Client: The target is a sigma factor-like helix-turn-helix DNA-binding protein from Rhizobium radiobacter.

Target sequence: MSLGEVIQFRDGSYDVRAIVDNRYVIRLRNRKTGTETYEIWTSEQRDEFDRNQSRTIDVEDRACQIYERHLGKETYANLGREYGISKERVRQICVRQARKAKAAKG

Starting minibinder: SPLREERDELLPLVMRIIDRALERLERRLEEHGPGIKLDEELFERLWNEVAREIKREARNYPEYQEEILRLGREFFRELFEAVVREYQ

Structure prediction before any mutation:
């Protein structure tokens, strides 16, 4: 199991923190509120969850979400873990979004 | 079995404790960077803090404490090494 792999879905994300006896310790994050819950899932529960969630998010919506959360004081490292990208990539996204925000005011 | 079920209730709590400890470390690394040495001494100090929190959460389940601490240390090591790789 790869540490740091984050599964994105419409209403949030999750990643596997540990595997014990064919069970998954899951960190589940609500995208709207930023809250995290920790659960333990069987593989069947994980498969069912994946089937029941919309997986597609638009690339621009992701960038906007990242930028808004950074303005709300979340670190580049935390956002990188949440969205499955490097902290440097998060920083680049935030710079780009700040430029867009400045241009829209003009 | 009932024993496995009680362990499964503790593991999410253990992982939350570990993740919070490493998030605090990462915040310090982003704020203070090169002044922090990511070595075995730091690992042991942070693990001792984490282990105390885990023992508190597992105080009502003494028969699981040894196993939960062993698993927690393994998980903490893996995640600590991931932080080292990210910040080297």

Consultant: The structures and binding effects here are model predictions, so experiments might show something different.

Client: The first round swaps Met15Leu and Phe75Ala. Met15, in the binder's first helix, lies against the target's strand residues Arg17, Val25 and Tyr38. Phe75, in the third helix, covers target Ala18 and Val20. Does this undermine what the starting design does well?

Consultant: Yes, predicted binding weakens, so the start remains our reference. Leu15 keeps methionine's partners and adds target Ala18, but Ala75 loses contact. The missing ring is a likely cost, though the swaps aren't separated.

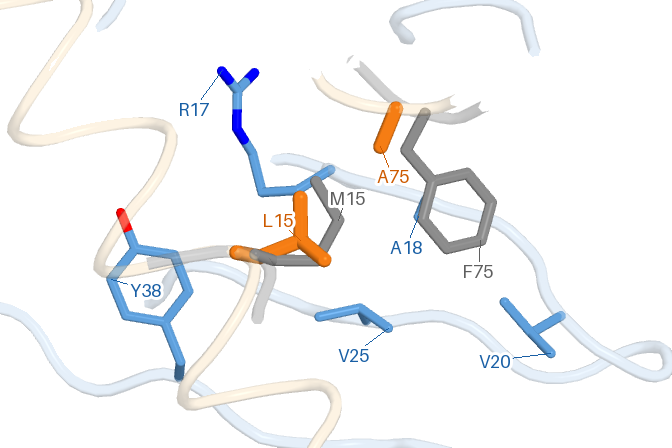
Met15Leu and Phe75Ala near target Arg17, Ala18, Val20, Val25 and Tyr38, with old side chains gray, new ones orange and target residues blue. These views use one predicted model apiece and draw its polar contacts as dashes; some don't hold up in repeat predictions, and the text doesn't count them.

Client: Next are Arg4Lys and Asp19Tyr, in the first helix. Arg4 grazes target Asp21. Asp19 forms salt bridges with target Arg17 and Arg27, and rests against Tyr38, hydrogen bonding to it. Good or bad for binding?

Consultant: Very bad, in the prediction, and the binder no longer has a reliable placement. Arg4Lys conserves charge, so I suspect position 19, where a bulky neutral ring replaces a carboxylate suited to the arginines.

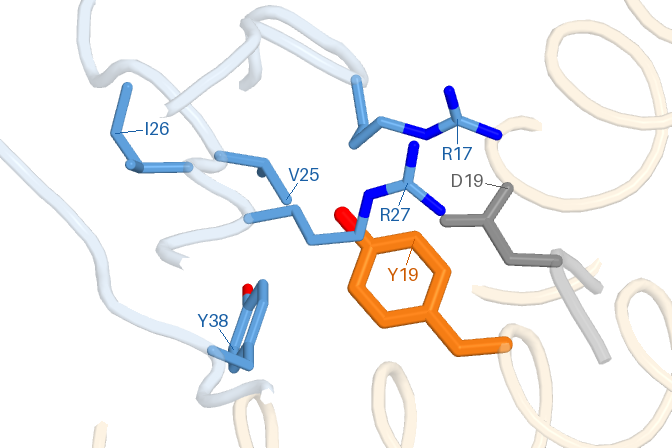
Asp19Tyr beside target Arg17, Arg27 and Tyr38.

Client: Summarise the consequence of Phe75Tyr with Tyr87Ser. Phe75 covers target Ala18 and Val20, while Tyr87, near the binder's end, leans on target Lys87.

Consultant: Reduced predicted binding. Tyr75 keeps Ala18 but loses Val20, and Ser87 lets go of the target. A hydroxyl may suit that nonpolar patch poorly, but either swap could be responsible.

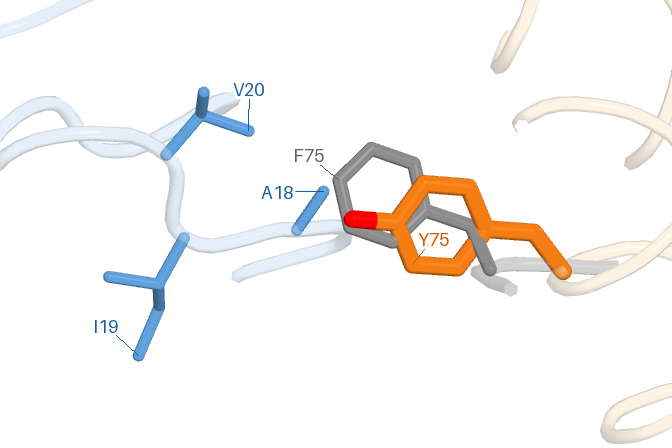
Phe75Tyr beside target Ala18, Ile19 and Val20.

Client: Now Arg16Gln and Asp19Gln. Both old residues touch target Tyr38, and Asp19 also pairs with target Arg17 and Arg27. Does the variant retain, exceed or fall short of the reference's binding?

Consultant: It is predicted to fall far short, with its docking left uncertain. Glutamine can hydrogen bond but cannot form salt bridges. Both variants lacking Asp19 lose their placement, which suggests its charge matters, although each carries another swap.

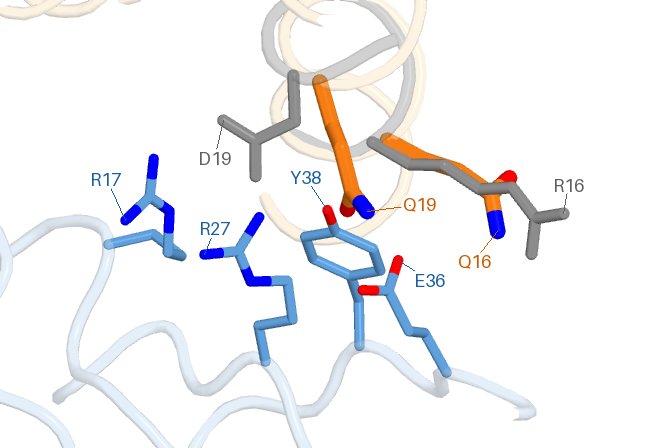
Arg16Gln and Asp19Gln, overlaid on the earlier pose, near target Arg17, Arg27, Glu36 and Tyr38.

Client: Arg70, in the binder's third helix, has no lasting contact with the target. Predict the consequence of Arg70Glu for engagement.

Consultant: Probably no change, and the reference stays. Glu70 makes no contact either, so the reversed charge seems too remote to matter.

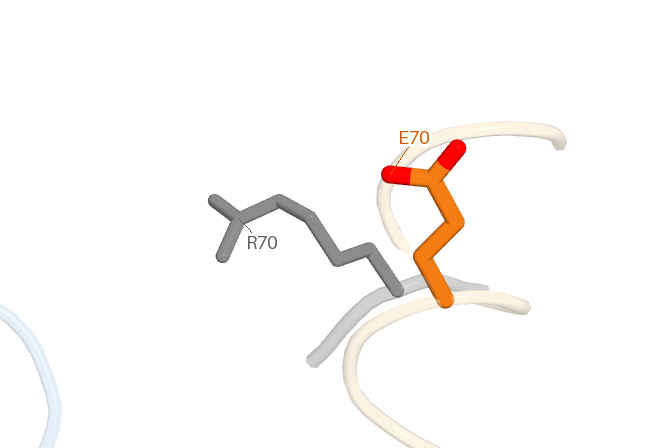
Arg70Glu, with no target residue close enough to draw.

Client: Take Arg16Ile with Phe75Val. Arg16 rests on target Tyr38, and Phe75 on target Ala18 and Val20. Where does this stand relative to the reference?

Consultant: Behind it in predicted binding. Ile16 still meets Tyr38, but Val75 only brushes target Arg17, and binder Pro12 loses target Glu39. Valine is nonpolar, yet probably too short to replace the ring.

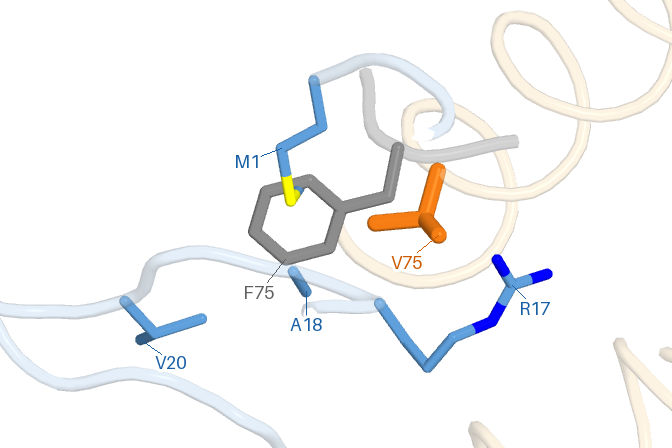
Phe75Val near target Met1, Arg17, Ala18 and Val20.

Client: This round has Leu11Ile and Glu78Pro. Leu11, in the first helix, touches target Val20. Glu78, in the third, skims target Leu3. Do these undermine the reference?

Consultant: No, they are predicted to build on it, and this becomes the reference. Ile11 keeps Val20 and adds target Val25 and Ile40, while Pro78 still only skims Leu3. Binder Pro12 loses target Glu39, and binder Arg7 nears the like-charged target Arg23. Isoleucine's branching may fit the nonpolar strand surface better, but neither swap can take sole credit.

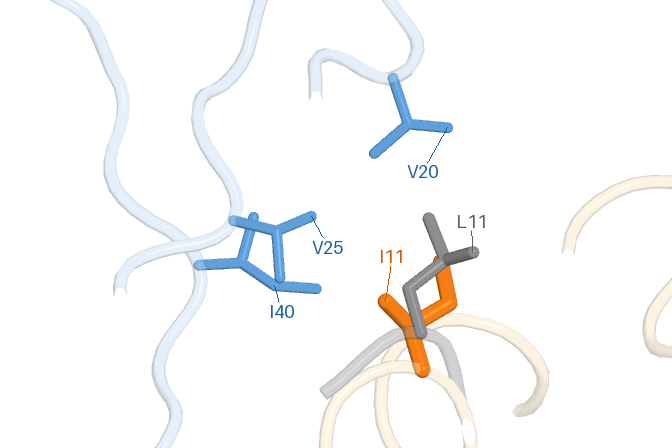
Leu11Ile among target Val20, Val25 and Ile40.

Client: Arg7, in the first helix, forms a salt bridge with target Asp21 and sits near target Arg23. Met15 lies against target Arg17, Val25 and Tyr38. Are Arg7Asn and Met15Ile good or bad?

Consultant: Very bad for predicted binding. Asn7 makes no contact. Ile15 keeps methionine's partners, but binder Ile11 loses Val25. The missing salt bridge and a stiffer side chain at 15 could both contribute.

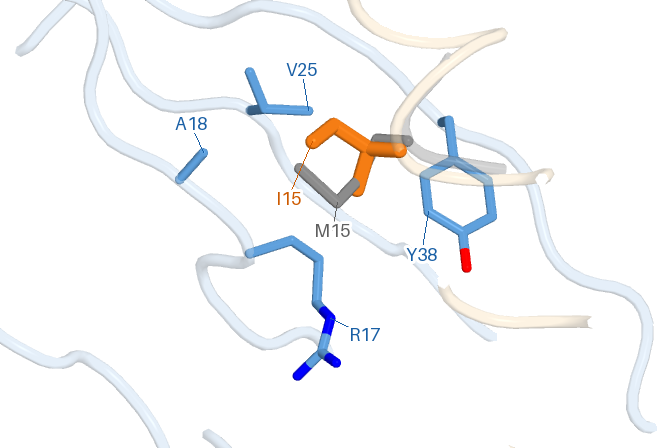
Met15Ile near target Arg17, Ala18, Val25 and Tyr38, with the old binder overlaid on the new pose.

Client: Summarise the effect of Arg16Leu, where the binder's arginine lies along target Tyr38.

Consultant: Essentially unaltered predicted binding, so the reference stands. Leucine touches Tyr38 too, suggesting that this contact doesn't need a positive charge.

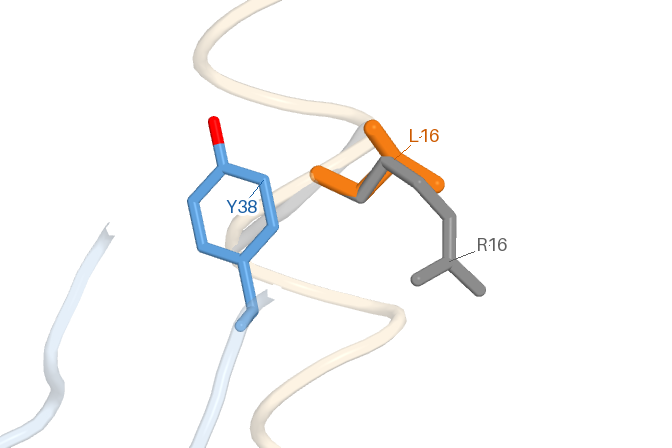
Arg16Leu beside target Tyr38, with the old binder overlaid on the new pose.

Client: Next, Asp8Lys and Phe75His. Asp8, in the first helix, pairs with target Arg23 and touches target Ile40. Phe75 covers target Ala18 and Val20. Is binding retained, exceeded or diminished?

Consultant: Greatly diminished, by prediction. Lys8 loses the salt bridge and hardly reaches Ile40, and His75 keeps only Ala18. Binder Met15 picks up Ala18 and Leu71 picks up Val20, while Ile11 loses target Val25. A positive charge near Arg23 and a polar ring on a nonpolar patch are both plausible costs.

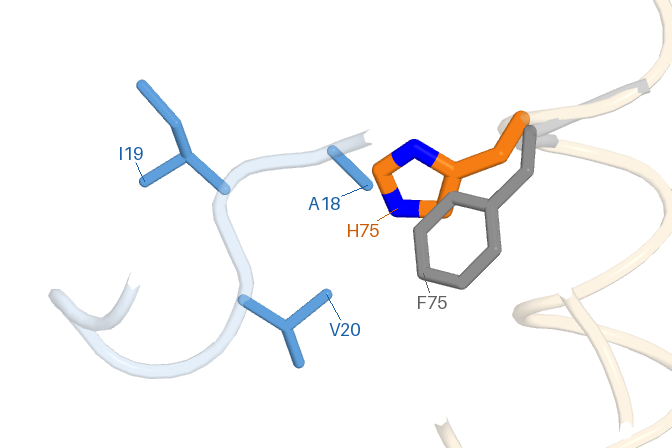
Phe75His near target Ala18, Ile19 and Val20, with the old binder overlaid on the new pose.

Client: Predict engagement after Asn48Arg and Ala82Leu. Asn48, in the second helix, is clear of the target. Ala82, in the third, only just reaches the target's loop residue Leu3.

Consultant: Probably stronger engagement, and both swaps enter the reference. Leu82 settles against Leu3 and Arg48 makes no contact, while binder Phe75 slips off target Val20. The longer nonpolar side chain at 82 is the likelier cause, though it isn't tested alone.

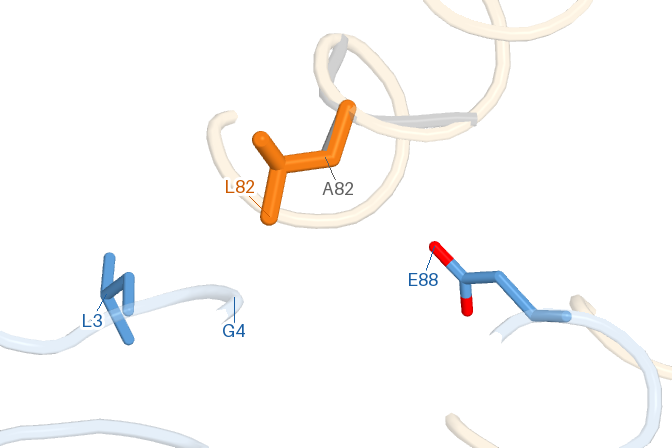
Ala82Leu near target Leu3, Gly4 and Glu88, with the old binder overlaid on the new pose.

Client: Phe75 now rests on just target Ala18. Where does Phe75Ser stand against the reference?

Consultant: Behind it, in the model. Serine scarcely reaches Ala18, and binder Ile11 loses target Val20, although Met15 gains Ala18. This swap isolates position 75, and fits the earlier hints that it prefers a large, wholly nonpolar side chain.

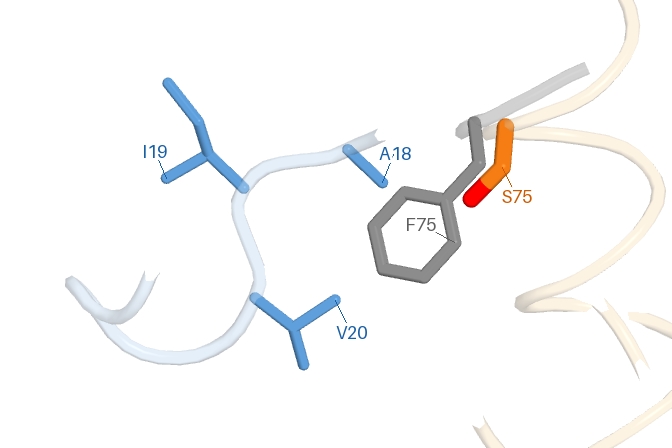
Phe75Ser beside target Ala18, Ile19 and Val20.

Client: Does Arg16Asn, again at the residue touching target Tyr38, undermine the reference?

Consultant: No, it is expected to keep pace, and the reference is unchanged. Asn16 still touches Tyr38, while binder Asp19 comes near the like-charged target Glu36. With leucine also tolerated, position 16 looks permissive, so the earlier losses involving it probably owe more to the accompanying swaps.

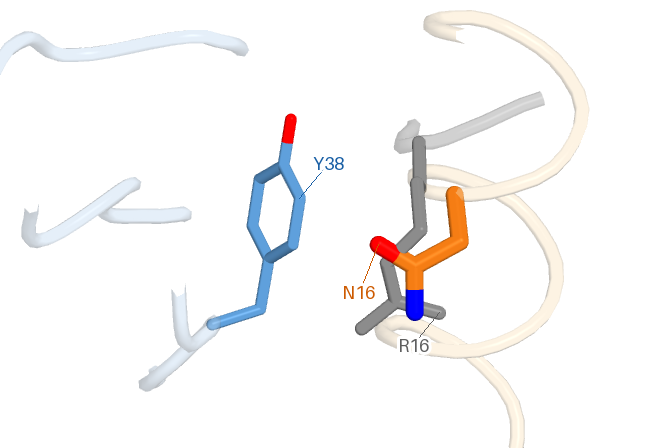
Arg16Asn beside target Tyr38.

Client: Pro12, in the binder's first helix, currently touches only target Tyr38. Is Pro12Leu good or bad for binding?

Consultant: Good, the prediction says, and it becomes the reference. Leu12 spreads along the target's strand over Tyr38, Glu39 and Ile40. Binder Phe75 regains target Val20, while Ile11 loses Val25. Leucine likely helps by covering more surface, and may also steady the helix by restoring a backbone hydrogen bond donor.

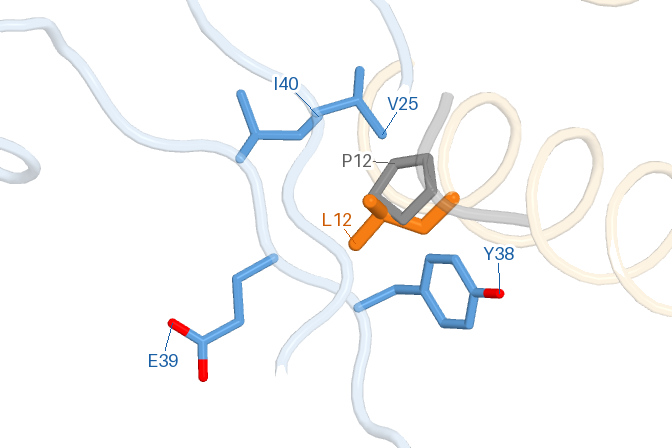
Pro12Leu near target Val25, Tyr38, Glu39 and Ile40.

Client: Summarise Asp8Val with Leu12Asn. Asp8 pairs with target Arg23 and touches Ile40, and Leu12 covers target Tyr38, Glu39 and Ile40.

Consultant: Sharply reduced predicted binding, with no dependable arrangement of the complex. Valine cannot make the salt bridge, and asparagine offers little nonpolar surface. Both might matter, but I can't divide the loss between them.

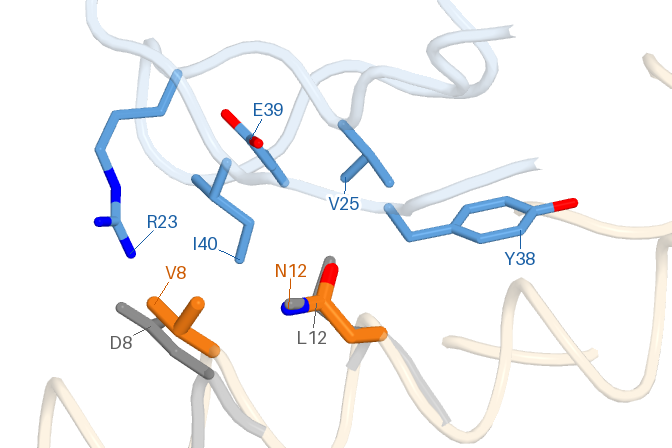
Asp8Val and Leu12Asn, overlaid on the earlier pose, near target Arg23, Val25, Tyr38, Glu39 and Ile40.

Client: Now Met15Phe and Tyr64Phe. Met15 lies against target Arg17, Val25 and Tyr38, and Tyr64, in the third helix, is away from the interface. Does this match, exceed or fall short of the reference?

Consultant: It falls short in predicted binding. Phe15 keeps those partners and adds target Ala18, while Phe64 makes no contact. Binder Leu79 gains target Leu3, and Arg7 moves away from target Arg23. These contacts don't explain the loss.

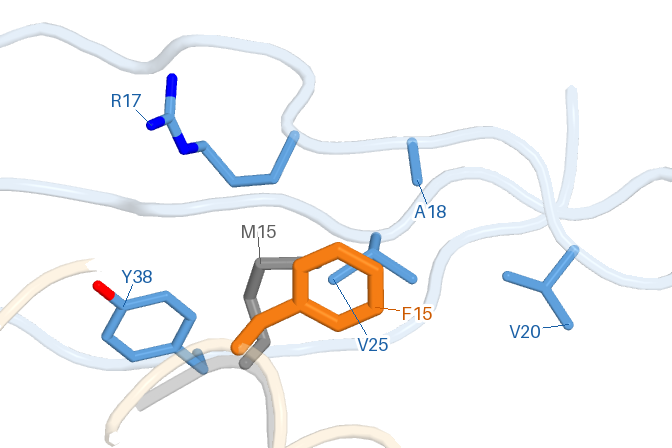
Met15Phe among target Arg17, Ala18, Val20, Val25 and Tyr38.

Client: Predict the effect of Arg4Lys with Glu30Pro. Arg4 now sits near the like-charged target Arg23. Glu30, late in the first helix, touches target Thr75 and Tyr76 and hydrogen bonds to the backbone of Tyr76 and Ala77.

Consultant: Probably no change in engagement, so the reference holds. Neither new residue keeps contact. Glu30's hydrogen bonds seem dispensable, unless relief from repulsion at position 4 offsets their loss. Tolerance of Lys4 here also points toward Asp19Tyr as the earlier problem.

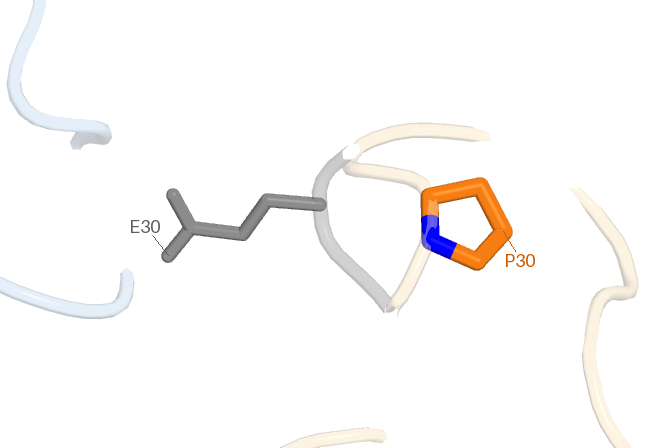
Glu30Pro, with the old binder overlaid on the new pose and no target residue close enough to draw.

Client: Where does Met15Phe alone stand relative to the reference, with its methionine against target Arg17, Val25 and Tyr38?

Consultant: Behind it in predicted binding. Phe15 again adds target Ala18, and binder Leu79 gains target Leu3 as Pro78 loses it. So this swap is costly even without Tyr64Phe. Since the leucine and isoleucine variants also trail, albeit with other swaps, methionine's flexible, unbranched shape may fit best.

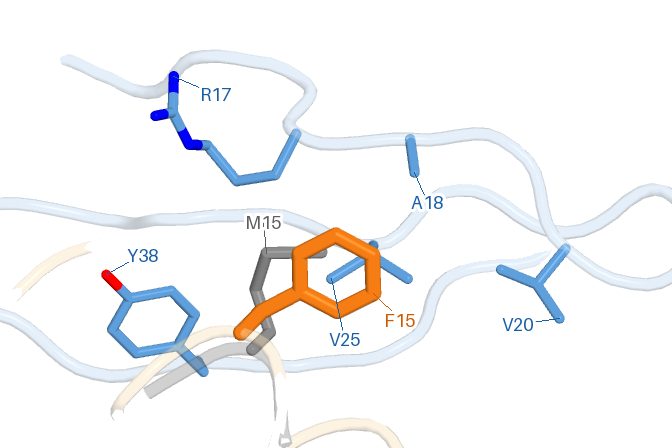
Met15Phe alone near target Arg17, Ala18, Val20, Val25 and Tyr38.

Client: Which design is best overall?

Consultant: The reference carrying Leu11Ile, Pro12Leu, Asn48Arg, Glu78Pro and Ala82Leu. It is predicted to bind far better than the start, with a confidently modelled interface.

Final sequence: SPLREERDELILLVMRIIDRALERLERRLEEHGPGIKLDEELFERLWREVAREIKREARNYPEYQEEILRLGREFFRPLFELVVREYQ

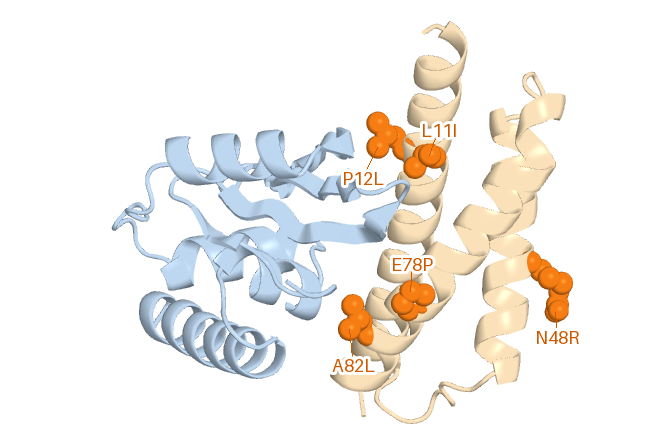
The whole final complex, with the target pale blue, the binder pale orange and side chains that differ from the start as orange spheres.

Client: What does this target want from a binder?

Consultant: The predictions favor nonpolar side chains on the target's strands, flanked by complementary charges. In the binder's first helix, that means leucine at 12 over target Tyr38 to Ile40, methionine at 15 against Arg17, Val25 and Tyr38, and probably isoleucine at 11, which ends up touching Ile40. In the third helix, they favor phenylalanine at 75 over target Ala18 and Val20, and probably leucine at 82 against target Leu3.

They also favor keeping binder Asp19 for target Arg17 and Arg27, Asp8 for target Arg23, and Arg7 for target Asp21, although that evidence comes from paired swaps. Binder positions 16 and 70 look tolerant, as do 4 and 30 when changed together. The changes to avoid, on these predictions, are removing those salt bridges, making 75 smaller or more polar, and putting a ring at 15, even though it touches more of the target.